# Reading a nanobody's interface with the Pam3 plug gp18 domain

The target's very first residue, its N-terminal methionine, sits at one edge of this binding site, beside a hydrophobic patch that gives way to an acidic loop. The target is a cyanophage baseplate Pam3 plug gp18 domain-containing protein from Enterobacteriaceae.

Target sequence: MIVIPLNSEPNQSLTITLDSVEHSLTIKEAGGSMVMTIVRDGKTIISNTRLLSGTLIVPYTYLEAGNFIFLTDDEEMPYYTKFDRQVLLYVSAAELEQYR

Starting nanobody: AVQLQASGGGFVQPGGSLRLSCAASGFTVRTATMGWFRQAPGKEREFVSAITRGDGSTYYADSVKGRFTISRDNSKNTVYLQMNSLRAEDTATYYCARFYYLEYPFGFSPEVVSVWGQGTQVTVSS

The predicted pose of the binder on its target:
């Protein structure tokens, strides 16, 4: 698992190589919640998708690739003012296979 | 501030028993999944046991199942690990842990721990 570095800002973008594939991640505040866009290898996988805590972010149809999960202390929702203590993880496809 | 204080470690002969305690402050233990990890010198920190938030379902590593019992006393805001039939291989520093909120079943790994307590030493030797 790899921790994705986030700033405590309402809008941010970063580019990161995960499993030898370039990802562009955009995280924005929208109406009291956070939304995420993931571009993997130049292809948009999700767009402006509301972030939830404790569940895989990318839908089922991409099971042969790694995924993301947002971790919070309890059932609180992801929110940029709390990113200093909330964590975004990348979980490789191999690691996901271990827990199927 | 959220803190976990582990205690109850010590020296014990093989076949003996110890009870570890983990007193929590800054949150209510019932609202979080709580657990124990251990680390022997030169080894990686490994999962021992967990008790889930709410209903308190319990989980154990295969190496301790049947010998160790995790429990929770909500009135004392404390988690316990009762260790029976101790073996030399149980010698380690034991760490109390609070897990992040997680619905996906990754199992109980160090990467999903939000708060670590300080360790308490358990030494099993004749």

All structures and binding outcomes here are computed, and none has been measured. Numbering is sequential along each chain, with no antibody scheme, and residues are the nanobody's unless marked as the target's.

CDR3 supplies most of the starting interface. Its residues 101, 103 and 104 form backbone hydrogen bonds with target T72 or G54, while R98 and CDR2's R53 form salt bridges with target D73 and E75, respectively.

## The middle of CDR3

The first candidate, P105Y, is predicted to bind about as strongly as the start, which remains the running best. Proline only grazes target Y99, tyrosine finds no steady partner, and Y104 loses its backbone hydrogen bond to target G54.

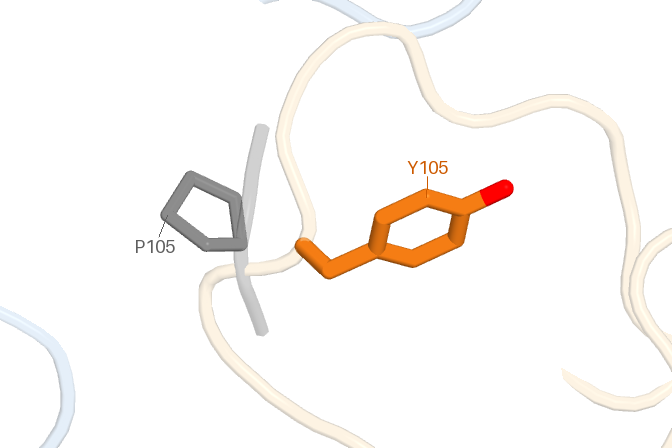
P105Y, with the old side chain gray and the new one orange; target residues, blue in close-ups, are too distant to appear. The close-ups each come from a single predicted structure, whose polar contacts are dashed; the text goes by what most predictions agree on, which may be fewer bonds.

Y104L is modelled as neither stronger nor weaker, and is set aside. Tyrosine rests against target L56 and L96 and bonds to G54 through its backbone, whereas leucine just brushes that glycine. The contacts don't explain the tie.

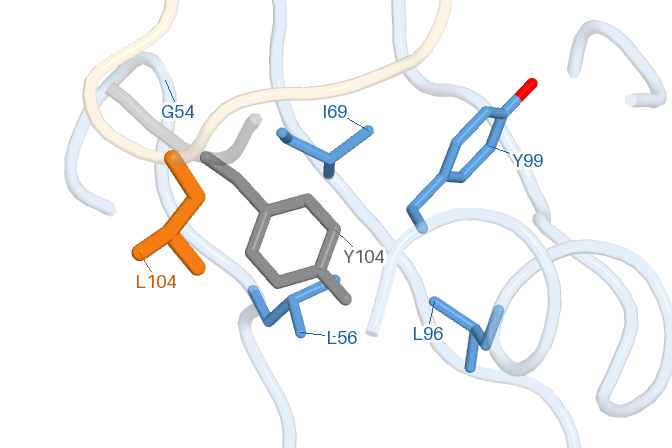
Y104L beside target G54, L56, I69, L96 and Y99.

L102F is expected to gain affinity and becomes the running best. Leucine lies against target G54 and I69, while phenylalanine only skims target G54 and L71. The benefit may be indirect, since E111 now reaches target L89 and V112 reaches target M1.

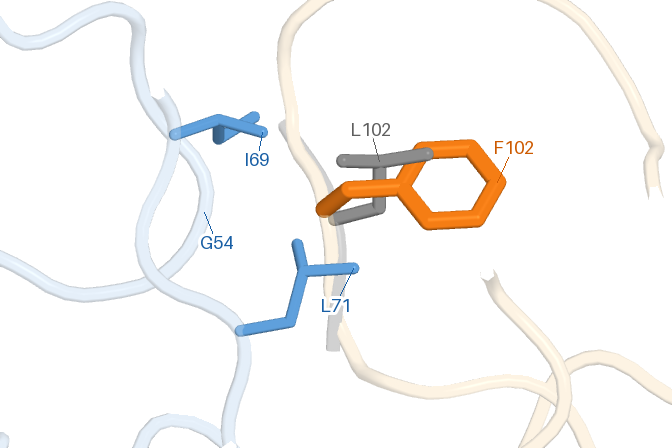
L102F beside target G54, I69 and L71.

## Around the target's N-terminus

V112W is predicted to bind far less strongly than the running best. Valine touches target M1 and L71, and tryptophan adds target I69, L89 and Y99. However, E111 leaves target L89 and S114 loses its hydrogen bond to target D73, suggesting that the large ring displaces its neighbors.

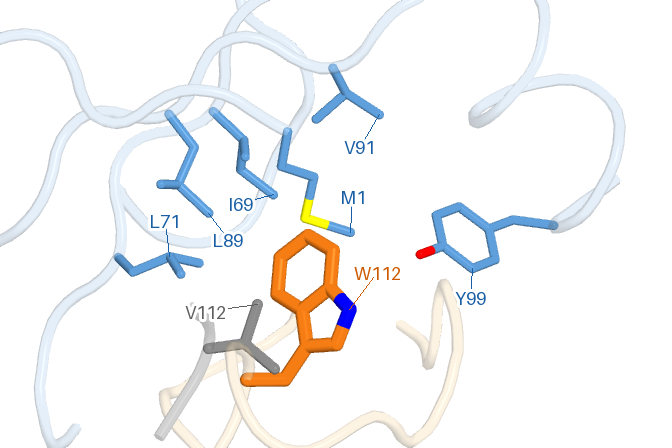
V112W among target M1, I69, L71, L89, V91 and Y99.

T31Y+F106M is modelled as about level with the running best and is not kept. Either residue at CDR1 position 31 merely grazes target D74. M106 retains phenylalanine's contacts with target I69 and Y99 and adds target M1, so a flexible hydrophobe may substitute for this ring.

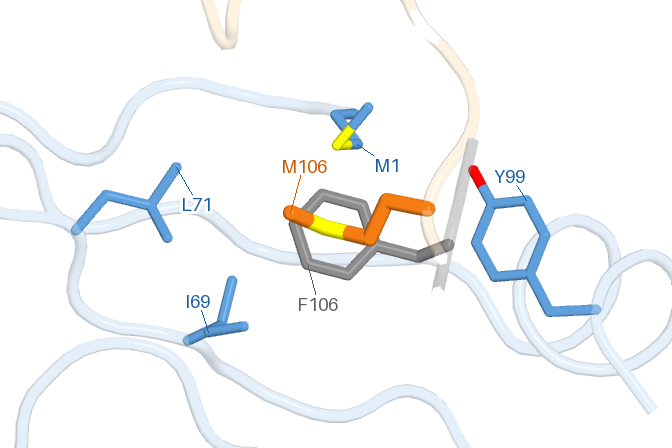
F106M beside target M1, I69, L71 and Y99.

S109V+E111M is expected to lose a great deal of affinity. S109 had brushed target M1 and E111 had rested on target M1 and L89, but the variant cannot be placed reliably. Neither edit can be blamed alone.

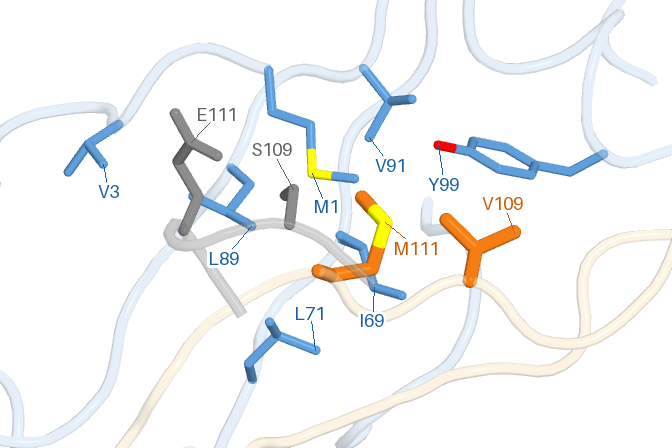
S109V+E111M laid onto the earlier pose, near target M1, V3, L71 and L89.

E111Y is predicted to bind far more weakly, again with no dependable pose. Glutamate may suit this edge because its carbon stem can lie on target M1 and L89 while its charge stays in water.

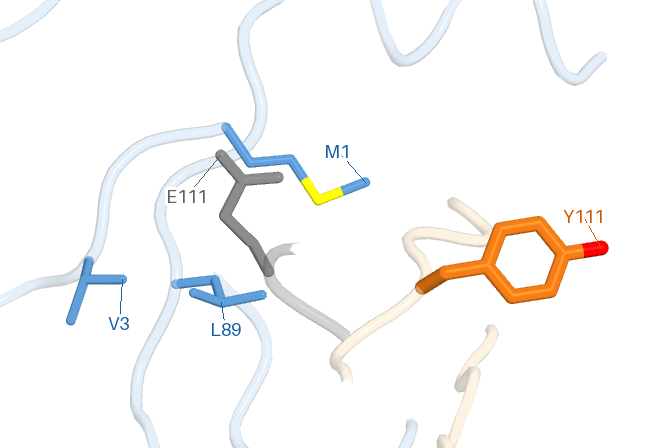
E111Y laid onto the earlier pose, near target M1, V3 and L89.

## The target's helix and neighboring loop

F106W+G107L is modelled as the stronger binder, and both edits join L102F in the running best. Position 106 trades target I69 for L96 while staying on target Y99. Leucine settles against target M1, which glycine hardly reached, and Y104 gains a hydrogen bond to the backbone of target L56.

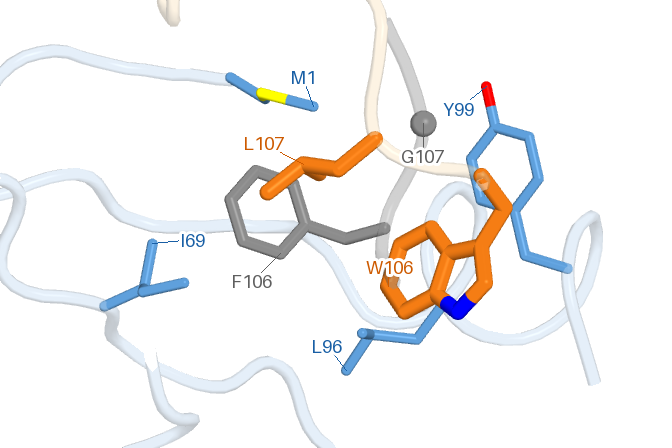
F106W+G107L, with the old binder laid onto the new pose, near target M1, I69, L96 and Y99.

W106M is expected to lose affinity. Methionine holds target Y99 but gives up target L96. Because L107 stays, this isolates a contribution from tryptophan, whose broad ring probably helps by spanning both helix residues.

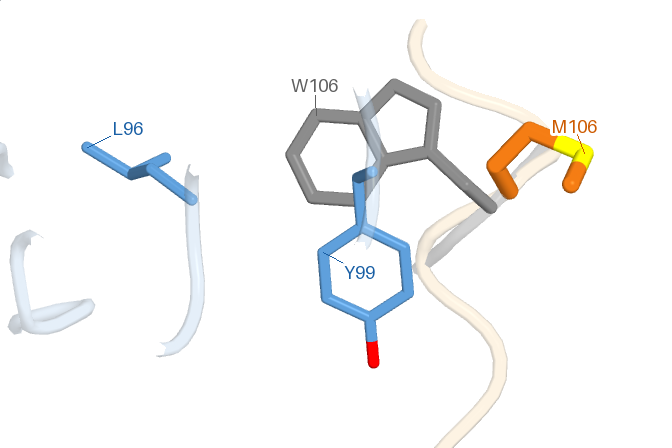
W106M beside target L96 and Y99.

Y104Q is predicted to bind less strongly than the running best. Tyrosine now lies along target T55, L56 and I69 and makes its new hydrogen bond, whereas glutamine only grazes target G54. Leucine's earlier tie came before this arrangement, so the position's importance may depend on the surrounding loop.

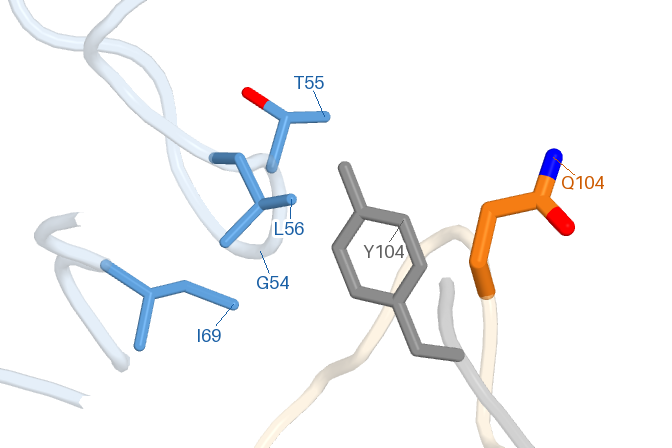
Y104Q beside target G54, T55, L56 and I69.

## The CDR3 stem and tip

Y100R+S109I is modelled as the weaker binder. Arginine keeps tyrosine's contacts with target L71, T72 and V87 and adds a hydrogen bond to the backbone of target R85. Isoleucine presses on target M1, while E111 loses target M1 and L89. That loss may matter, but the two edits' effects cannot be separated.

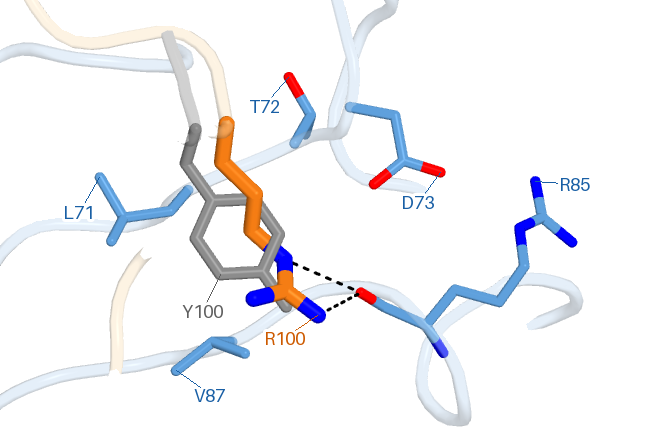
Y100R beside target L71, T72, D73, R85 and V87.

Y100I is expected to lose affinity heavily, and the complex has no trustworthy pose. A short side chain branched next to the backbone may be a poor substitute for a flat ring against target L71, T72 and V87.

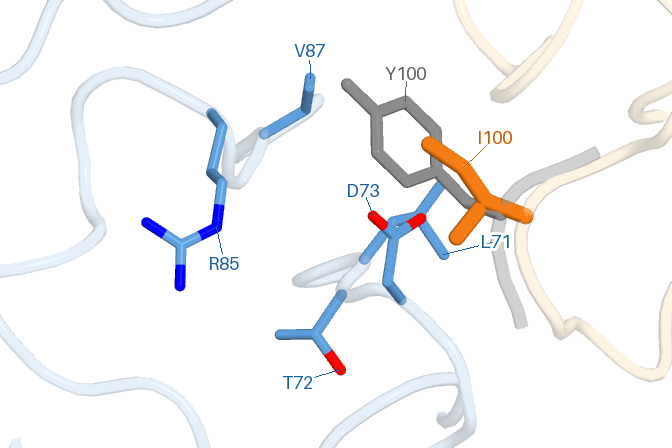
Y100I with target L71, T72, D73, R85 and V87.

W106S is predicted to bind less strongly. Serine hydrogen-bonds to the backbone of target Y99, but that apparently cannot repay the lost hydrophobic packing against target L96 and Y99.

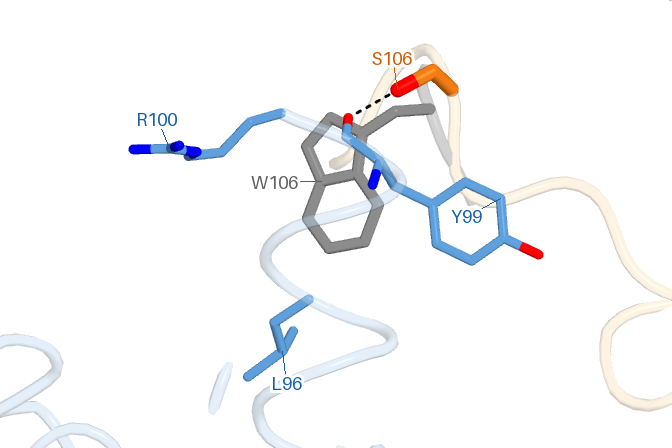
W106S beside target L96, Y99 and R100.

V112T is modelled as the stronger binder and is carried forward. Threonine keeps valine's contact with target L71, while S109 settles onto target M1 and Y101 leaves target D74. Similar size with added polarity may suit this spot, though the contacts give no clear cause.

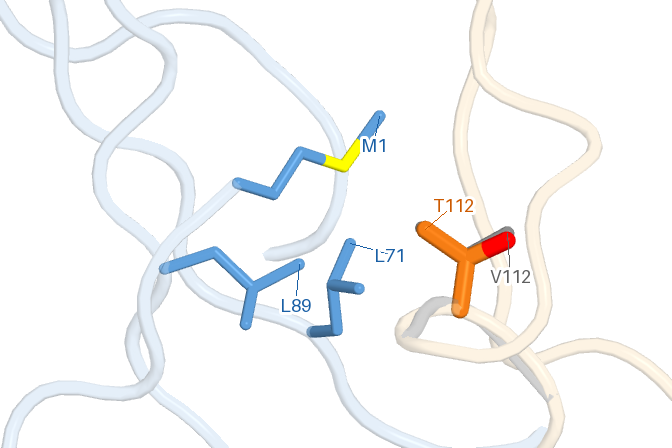
V112T beside target M1, L71 and L89.

## From the acidic loop across the site

Y100W is expected to lose affinity. Tryptophan keeps tyrosine's partners and also leans on target D73, which loses its hydrogen bond from S114. Crowding an aspartate with a largely nonpolar group may be the cost.

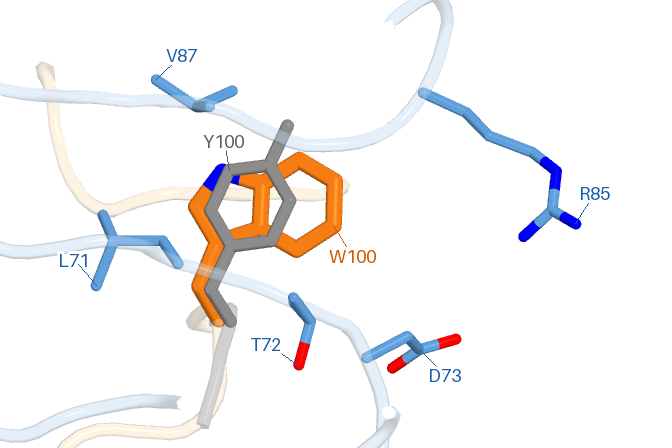
Y100W beside target L71, T72, D73, R85 and V87.

Y100L is predicted to bind less strongly than the running best. Leucine also adds contact with target D73 while the S114 bond disappears, so excess size cannot be the whole story. F102 loses target G54 as well, and E111 loses target L89.

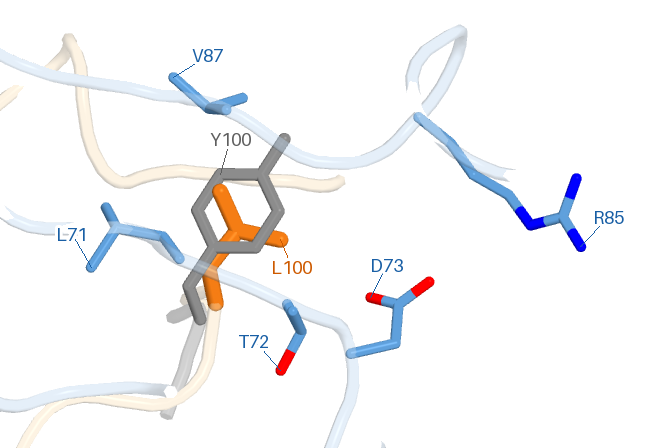
Y100L beside target L71, T72, D73, R85 and V87.

Y101M+W106L is modelled as the weaker binder. Methionine preserves the backbone bond to target T72, but loses tyrosine's packing against target S53 and G54 and its hydrogen bond to target E75. Leucine holds target Y99 without reaching target V91 or L96. Either loss could contribute.

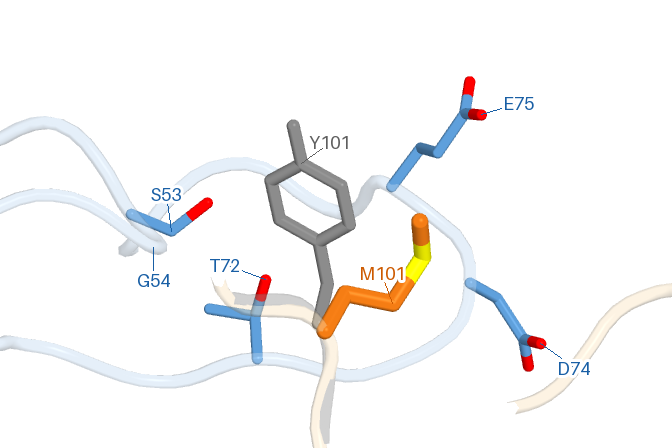
Y101M beside target S53, G54, T72, D74 and E75.

W106F+L107V is expected to suffer a large drop in affinity. Phenylalanine only grazes target Y99, where tryptophan covered target V91, L96 and Y99; valine keeps target M1 and adds target Y99. Y104 loses much of its hold and E103 approaches the like-charged target E75, suggesting a wider shift of the loop.

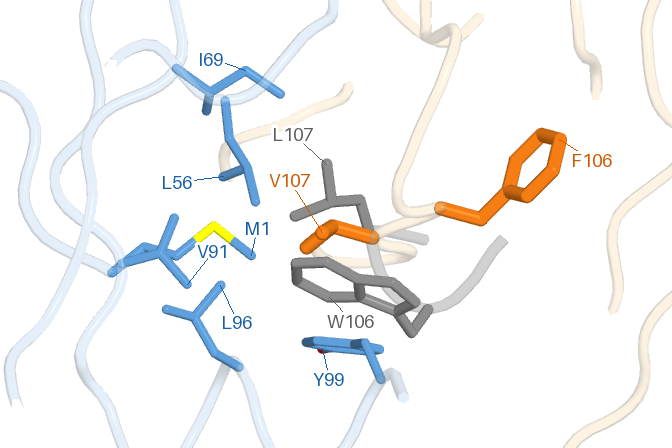
W106F+L107V among target M1, L56, I69, V91, L96 and Y99.

S109A is predicted to bind about as strongly as the running best, which stays unchanged. Both side chains rest on target M1, so serine's hydroxyl seems dispensable.

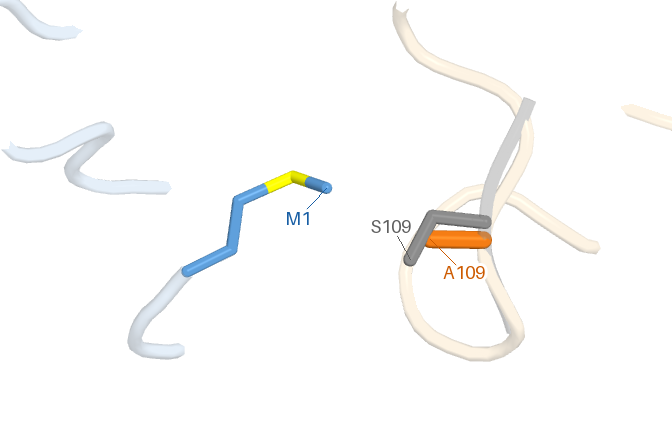
S109A beside target M1.

## The whole interface

The best design overall is L102F+F106W+G107L+V112T. It has a confidently modelled interface and is predicted to bind far more strongly than the start.

Final sequence: AVQLQASGGGFVQPGGSLRLSCAASGFTVRTATMGWFRQAPGKEREFVSAITRGDGSTYYADSVKGRFTISRDNSKNTVYLQMNSLRAEDTATYYCARFYYFEYPWLFSPETVSVWGQGTQVTVSS

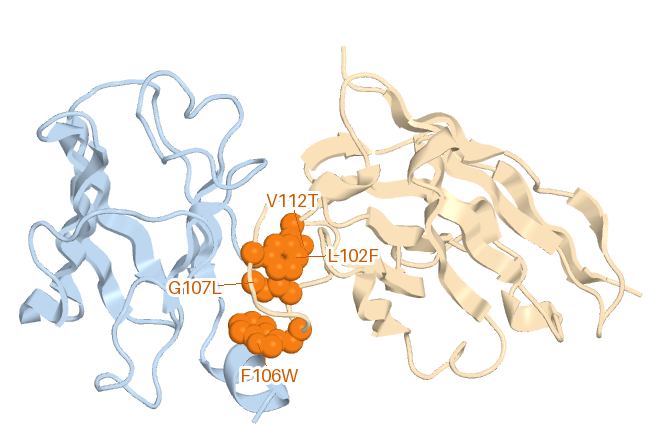
The final complex, with the target pale blue, the nanobody pale orange and side chains that differ from the start as orange spheres.

The predictions favor an aromatic CDR3: tyrosine at 100 against target L71, T72 and V87, phenylalanine at 102 by target G54 and L71, and tryptophan at 106 across the target's helix. Y104 is preferred to glutamine in this arrangement. Y101 and L107 belong to the favored set too, although neither is tested alone.

Around that core, the models favor threonine at 112 and glutamate at 111, and accept serine or alanine at 109. The best model also retains its backbone bonds to target G54 and T72, and the polar links from R53, R98 and S114 to the target's acidic loop. The predictions argue against replacing Y100, shrinking W106, putting a bulky ring at 112 or making 111 more hydrophobic. They also caution against adding a contact that costs a neighbor its own.